Side-chain changes in a nanobody against a SEC-C domain-containing protein

Our target is a SEC-C domain-containing protein from Bacillota, with this sequence: MSLHRRWSEWIGGQTDDTFDAFWEEYSSAEERIYRDILQRYPAVPQGILGELAESYGIEPVLYMGFLDGINSSLKEPLPLEKFDEQSEFTLDIDYDVLLFNMHVAAADYLYGLEEWDRVFSADEQEAIYSRYRRSKTVIREPKIGRNDPCPCGSGKKYKKCCGKDA

Our binder is a nanobody of 116 residues, and it starts out like this: QLQLVESGGGLVQAGGSMRLSCAASGSIRNYLMGWHRQAPGKQRELVAAIVGSKTLYDDSVKGRFTISRDNTKNTVYLQMNSLKVEDTAVYYCARRRPGSFGGDYWGQGTQVTVSS

Backbone model:
């Protein structure tokens, strides 16, 4: 069974009684890894998966969980389903995308790390947060015609109700 | 093909209370669940999130809103107290895999209208 599959099955194997302990273990490991990466900015994280996991004192499956999370924030996604403990890689991180995605994920324990100050100024961090708030994952709304009934249920046409200032 | 269906919205006077429900067609156990809202002409924003027993709230709702879950019913709730006119929005439920920064599933939304 691949390391990536083991990570997925470990999440799926949790019960209501075990999940909080699992999440505390994972989120603590994840936080330690991100803090170290941010502290070493602009150094490029790289190495062998098993050795990197050992350096943080965590099992390889927890390190795979971290990789699974950061992969969407790399300039070039890694083929994680092919990775094992001997896999060697470089994390070519897009830090703007990473901080943005931490907000998307509601990961306050990560986007709140003070070590972000080594990467971005306070103004830059605020700009990324503001861009996140403005962008929000857009779900394309059904198109409401100007003469259609307003979705608020007023009985008025959209243009004379919720669409008045649109 | 997970489906999330929000319900419980409607019209309420300012200062009132309302409870939203999000029923999932599959398991929500071991997932991050969240409530988002989108007011007319505004961007969608996170309102509250829950992973396991841990919760996170937007500052504008902290102390007034409570997110909770019932994994046996595959249902997430948002209890909204001390409602304000600015809470008027369509409220959406979302499910996300923990540890991943993507892959959200979204509901169709339920309207909440707070009158002054």
């Amino acid at each position: 069974m691949s390391l990536h599959r083991r990570w997925s099955e470990w999440i799926g194997g949790q019960t209501d009684d075990t999940f909080d302990a699992f999440w505390e273990e994972y989120s603590s490991a994840e936080e330690r890894i991100y803090r170290d990466i941010l502290q070493r900015y602009p150094a490029v994280p790289q190495g062998i998966l098993g050795e990197l996991a050992e350096s943080y004192g965590i099992e390889p499956v927890l390190y795979m969980g971290f990789l699974d999370g950061i992969n969407s924030s790399l300039k070039e996604p890694l083929p994680l389903e092919k990775f094992d403990e001997q896999s060697e890689f470089t994390l070519d991180i897009d830090y703007d995308v990473l901080l943005f995605n931490m907000h998307v994920a509601a990961a306050d324990y990560l986007y709140g790390l003070e070590e972000w100050d080594r990467v971005f100024s306070a103004d830059e961090q605020e700009a990324i947060y503001s861009r996140y708030r403005r962008s929000k994952t857009v779900i394309r709304e059904p198109k409401i015609g100007r003469n259609d009934p307003c979705p608020c249920g007023s009985g008025k046409k959209y243009k004379k109700c919720c669409g008045k200032d649109a | 093909q997970l489906q999330l269906v929000e319900s419980g919205g409607g019209l309420v006077q300012a200062g009132g209370s309302m409870r939203l429900s999000c029923a999932a067609s599959g398991s929500i156990r071991n997932y991050l669940m969240g409530w988002h809202r989108q007011a007319p002409g505004k961007q969608r924003e996170l309102v509250a999130a829950i992973v396991g027993s841990k919760t996170l709230y937007d500052d504008s709702v902290k102390g007034r809103f409570t997110i909770s879950r019932d994994n046996t019913k595959n249902t997430v709730y948002l209890q909204m107290n001390s409602l304000k006119v600015e809470d008027t929005a369509v409220y959406y439920c979302a499910r996300r895999r923990p540890g991943s920064f993507g892959g959200d599933y979204w509901g169709q939304g339920t309207q909440v209208t707070v009158s002054s």

Let's begin with the site, which is largely helical. The target offers an aromatic patch at F19 and W23, with the acidic D16, D20 and E24 nearby. It also presents a stretch around D68 and G69, a mostly nonpolar surface around M102 and A105, and a basic region from R133 to K136. The nanobody's first two binding loops, CDR1 and CDR2, meet the aromatic patch and its acids. The third, CDR3, reaches from that patch to the nonpolar surface, while the framework lies against the basic region.

Residues are numbered sequentially along each chain, without an antibody numbering scheme. Each round modifies the best variant so far, which we'll call the working design, and is compared with it. All structures and binding effects here are computed, and would need experiments to confirm them.

Round one is R97D, in CDR3, where the arginine only grazes the target's S8, I11 and D68. Predicted affinity for the R97D variant goes down sharply. The variant can't be placed on the target with confidence, so we have no new contacts to read. A plausible reason is that it puts a negative charge near the target's D68. We keep R97.

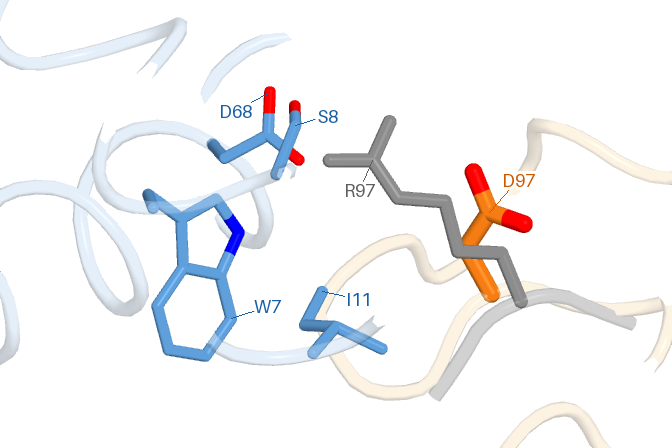
R97D is shown with the old side chain in gray, the new one in orange, and the target's W7, S8, I11 and D68 in blue. These views use one predicted model apiece and draw its polar contacts as dashes; a bond that most other predictions lack is treated as absent in the text.

Round two is G99S, in the same loop. This glycine's backbone forms a hydrogen bond with the backbone of the target's G69. On this prediction, G99S would make binding much weaker, and no reliable pose emerges. Where two backbones come this close, there may be no room for a side chain. The glycine stays.

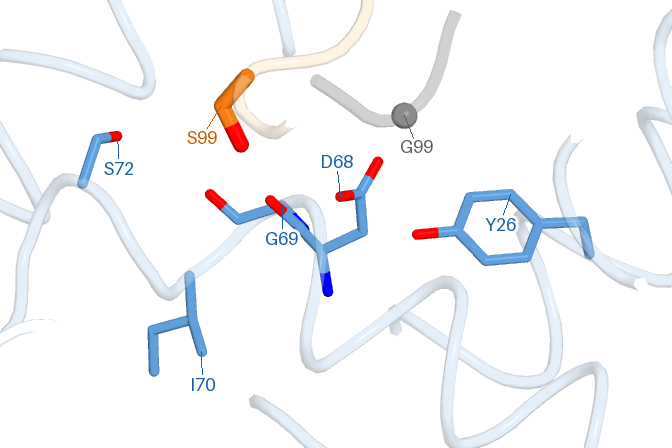
The G99S variant is laid onto the earlier design's pose, near the target's Y26, D68, G69 and S72.

Round three moves next door, to P98V. The proline rests against the target's F19 and W23. Once P98V is introduced, the nanobody is predicted to become a tighter binder. Valine meets the same aromatic rings, while the pose shifts and the binder's N30 loses its hydrogen bond to the backbone of the target's Q14. Those contacts don't explain the gain. Perhaps a branched side chain fits the rings better, or the loop settles more easily without proline's constraint. V98 enters the working design.

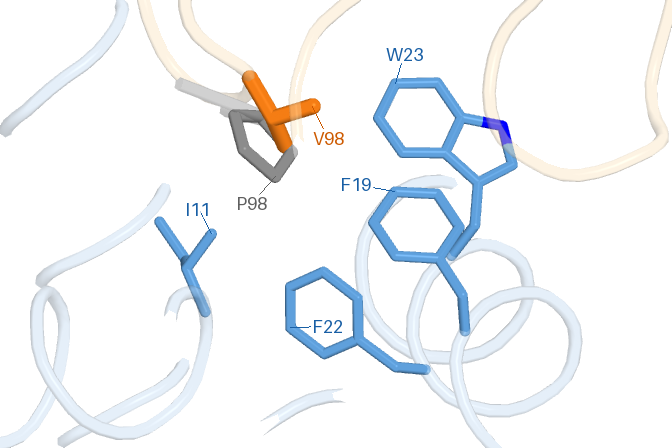
P98V is shown among the target's I11, F19, F22 and W23.

Round four pairs G52A in CDR2 with D104E in CDR3. The glycine brushes the target's F19 and D20, and the aspartate just reaches its V104. Versus the working design, the double variant is predicted to bind far worse. Yet A52 now presses against F19 and D20, and E104 lies against V104 and forms a salt bridge with the target's K136. Elsewhere, the binder's R96 loses its hydrogen bond to the backbone of the target's A105. The added contacts may come at the expense of the overall fit, but we can't tell which change is responsible. Neither is kept.

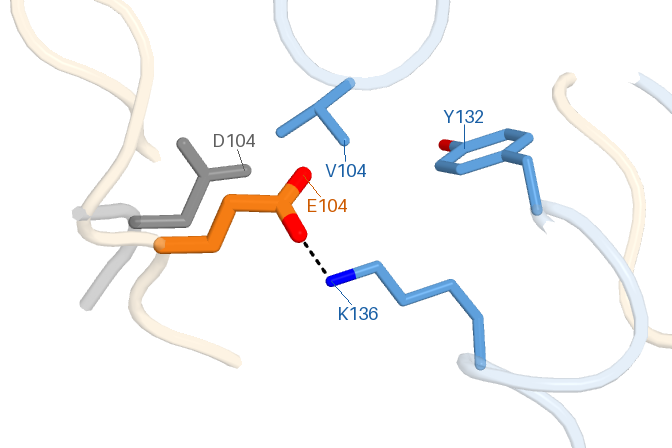
D104E is shown with the target's V104, Y132 and K136.

Round five is R29E, in CDR1, where the arginine forms a salt bridge with the target's D16. Under R29E, modelled binding to the target is far worse, and the binder's placement is uncertain. The likely reason is that glutamate gives up the salt bridge and sets one acid against another. R29 remains.

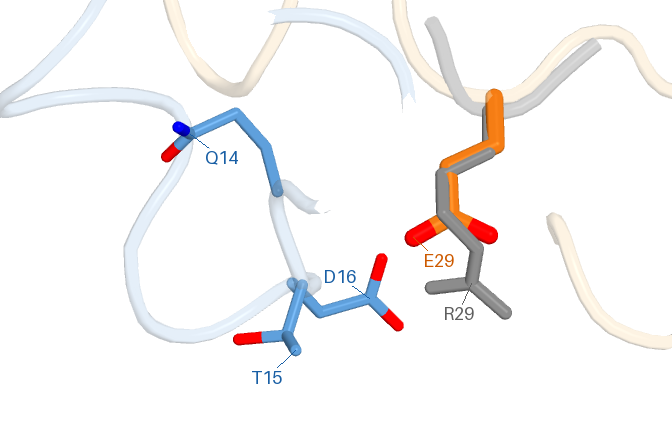
The R29E variant is laid onto the earlier design's pose, beside the target's Q14, T15 and D16.

Round six is R29F, which replaces that same partner of the target's D16 with an aromatic ring. The R29F mutant is expected to bind the target much less avidly than the working design. Again there is no dependable pose. Since phenylalanine is neutral, repulsion can't account for both results, and the lost pairing with D16 looks like the common cause. We stay with arginine.

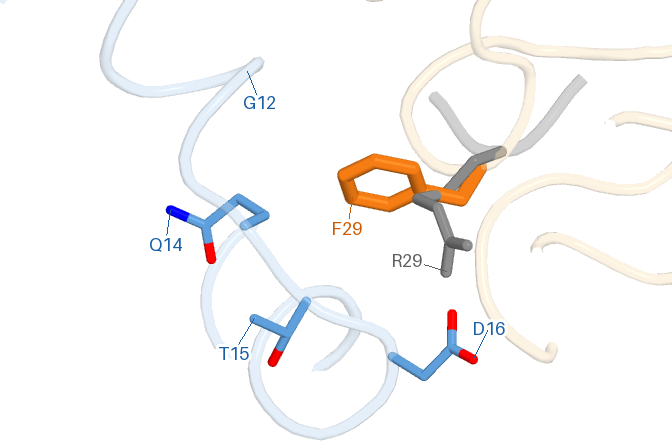
R29F is shown with the target's G12, Q14, T15 and D16.

Round seven is G99A, adding just a methyl group to the glycine that bonds with the backbone of the target's G69. Predicted affinity for the G99A variant falls steeply, with no trustworthy structure to inspect. A small polar side chain and a small nonpolar one fare alike, which suggests that this position needs glycine's size or its unusual backbone freedom. G99 is retained.

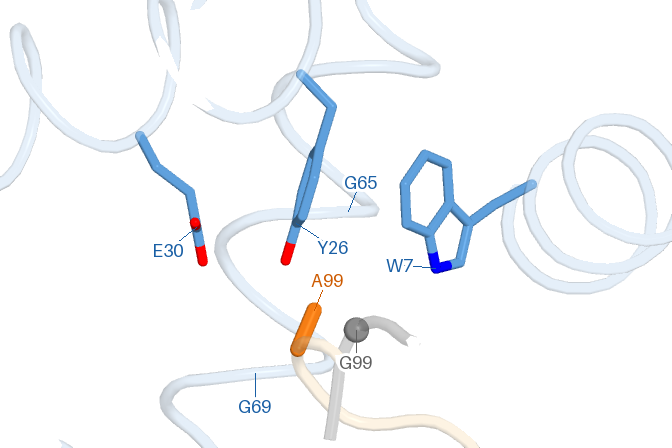
The G99A variant is laid onto the earlier design's pose, with the target's W7, Y26, E30, G65 and G69.

Round eight is Y105W, at a CDR3 tyrosine that has no consistent contact with the target. On this prediction, Y105W would leave binding about the same. The pose moves, but tryptophan finds no lasting partner either, so the choice between these rings probably matters little. The working design keeps its tyrosine.

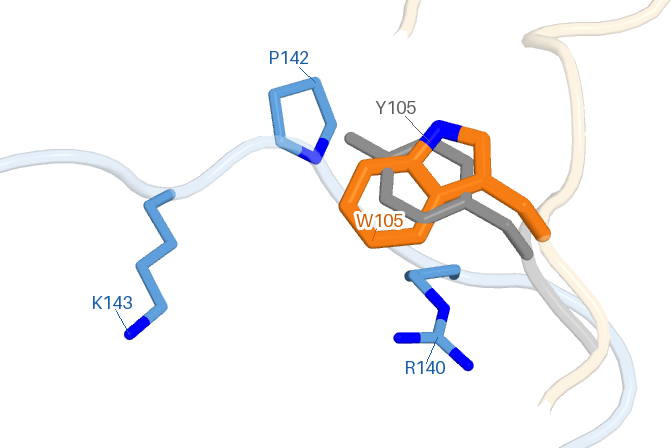
Y105W is shown with the target's R140, P142 and K143.

Round nine is G102V, at a CDR3 glycine in glancing contact with the target's V104. With G102V introduced, the nanobody becomes a tighter binder in the prediction. The pose adjusts, and the valine settles against the target's S72. It may fill space that glycine leaves empty, and it may also steady the loop. We carry V102 forward alongside V98.

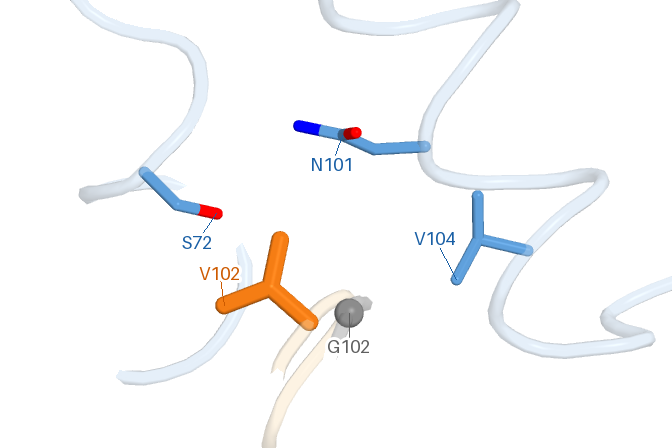
G102V is shown with the target's S72, N101 and V104.

Round ten is G52V, at the CDR2 glycine that skims the target's F19 and D20. Versus the working design, G52V is computed to bind far worse. Valine does lean on F19, but the binder shifts. Its R29 loses the salt bridge with the target's D16, and its framework residues Q38 and Q43 come away from the target's T137 and R133. A side chain here seems to crowd the interface, which would also fit the alanine in round four. We keep G52.

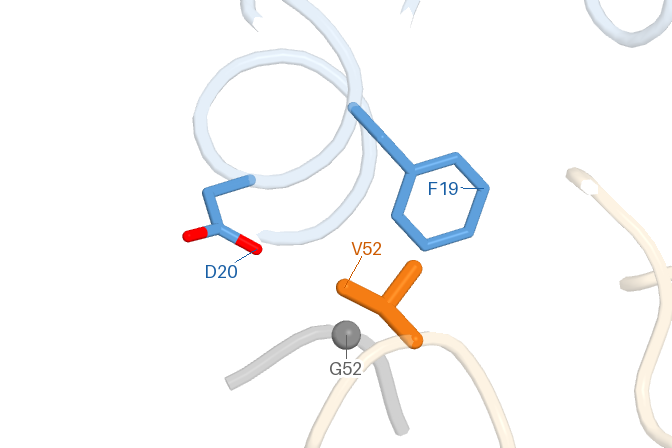
G52V is shown beside the target's F19 and D20.

Round eleven is N30G, in CDR1. The asparagine hydrogen-bonds to the backbone of the target's I11 and sits against I11 and F19. Under N30G, predicted binding is much worse. Glycine hardly reaches either residue, and the pose shifts. Some contacts appear, including the binder's V98 with the target's W7, while others go, including the bond from the binder's R44 to the backbone of the target's K136. The asparagine probably anchors CDR1 in a way the new contacts can't replace, and it stays.

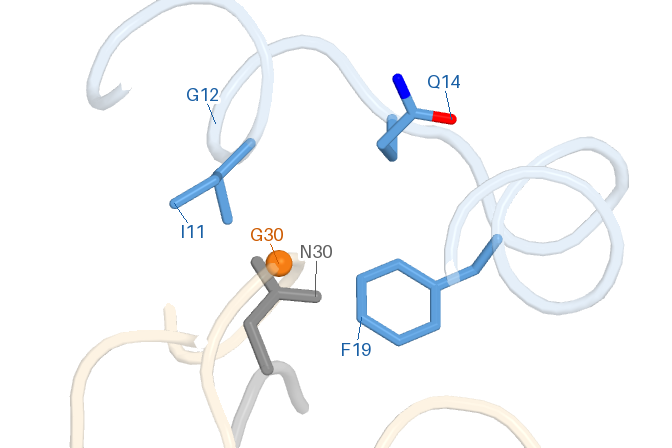
N30G is shown with the target's I11, G12, Q14 and F19.

Round twelve applies R97D to the present working design, in which the arginine forms a salt bridge with the target's D68. This mutant is expected to bind less avidly than the working design. Aspartate holds no stable contact, and the framework loses interactions with the target's K136 and T137. That supports the charge argument from round one, although the contacts don't explain why the penalty is smaller this time. R97 is kept.

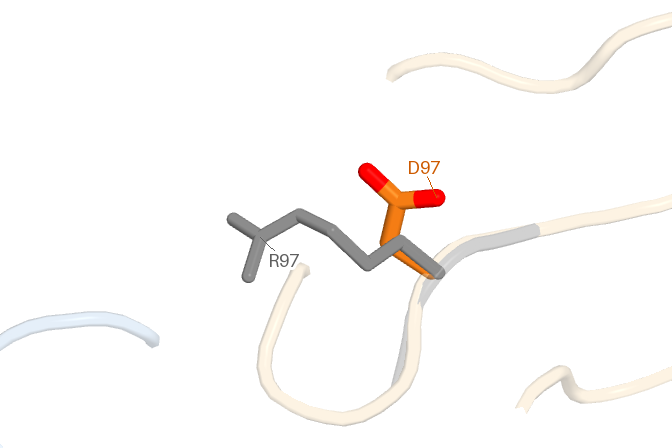
R97D is shown with the old binder laid onto the new pose, and no target residue near enough to draw.

Round thirteen is V102P, at the valine lying against the target's S72. Predicted affinity for the V102P variant goes down a long way. Proline only brushes S72, the pose changes, and the binder's neighboring F101 loses contact with the target's Y34 and L98. Proline may bend the loop in a way that unseats that ring. So if valine helps by stiffening the loop, the shape it favors presumably matters too. V102 stays.

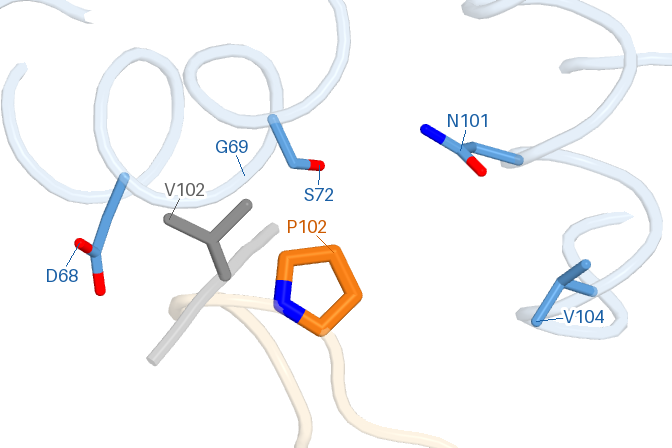
V102P is shown with the target's D68, G69, S72, N101 and V104.

Round fourteen combines L32I in CDR1 with L56K in CDR2. The first leucine rests on the target's A106, and the second on its D108. On this prediction, the pair would make binding about the same. In a shifted pose, I32 meets the target's W23 and K56 forms a salt bridge with D108. The binder's N30 regains its bond to the target's Q14, and V98 reaches the target's I11 and F22. These gains bring no clear benefit, perhaps because the two changes offset each other. The working design is unchanged.

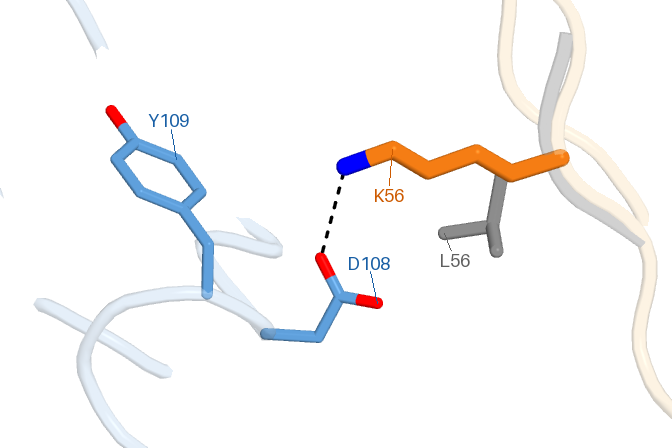
L56K is shown with the old binder laid onto the new pose, beside the target's D108 and Y109.

Round fifteen combines L56K with G103P in CDR3. The leucine lies against the target's D108, and the glycine has no regular partner. Once both changes are introduced, the nanobody is predicted to bind more tightly. K56 pairs with D108 and also hydrogen-bonds to the backbone of the target's A106, while P103 lightly touches the target's V104. As the pose shifts, the binder's N30 and L32 gain contact with the target's Q14 and W23, though some framework contacts go and F101 leaves the target's L98. Lysine plausibly suits an acidic neighbor better than leucine does, and proline may hold CDR3 in a useful shape. Neither change is tested alone, so the credit belongs to the pair, and both are kept.

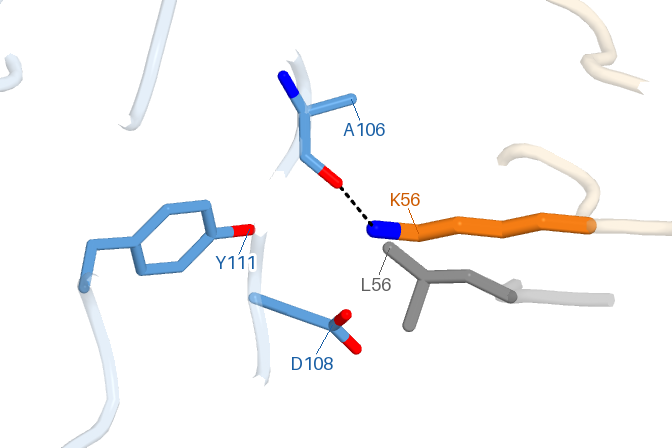
L56K is shown with the target's A106, D108 and Y111.

The best design of the series therefore carries L56K, P98V, G102V and G103P. It is predicted to bind far better than the start, and its interface is modelled with confidence.

Here is its sequence: QLQLVESGGGLVQAGGSMRLSCAASGSIRNYLMGWHRQAPGKQRELVAAIVGSKTKYDDSVKGRFTISRDNTKNTVYLQMNSLKVEDTAVYYCARRRVGSFVPDYWGQGTQVTVSS

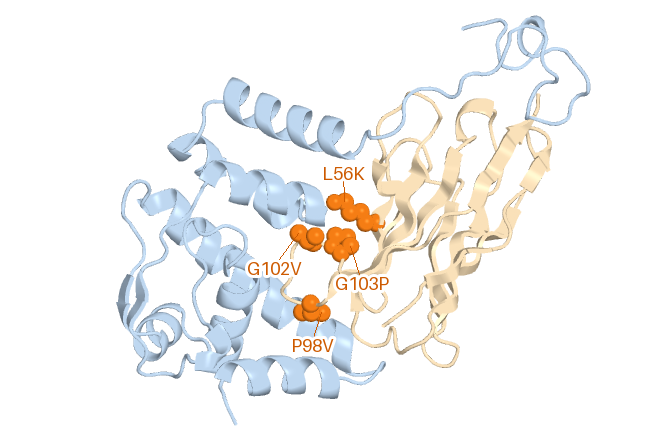
The whole final complex is shown with the target in pale blue, the binder in pale orange, and the side chains that differ from the start as orange spheres.

So what does this target want from a binder? The predictions favor positive side chains facing its acids: R29 at the target's D16, R97 at D68 and, in company with P103, K56 at D108. They favor valine over proline at binder position 98, against the target's F19 and W23, and an asparagine at 30 that can bond to the target's backbone. Valine is also preferred at 102, although its contact with the target's S72 is not a clear feature of the final interface.

Other binder residues contribute to the modelled interface without having been varied. F101 covers the nonpolar surface around the target's M102 and A105, V51 joins the aromatic patch, and R96 bonds to the backbone of A105. S53, K54 and N71 give polar partners to the target's D20, E24 and D16.

The predictions argue against acids at binder positions 29 and 97, phenylalanine at 29, glycine at 30 and proline at 102. And at 52 and 99, where the binder appears to run very close to the target, they favor leaving glycine in place.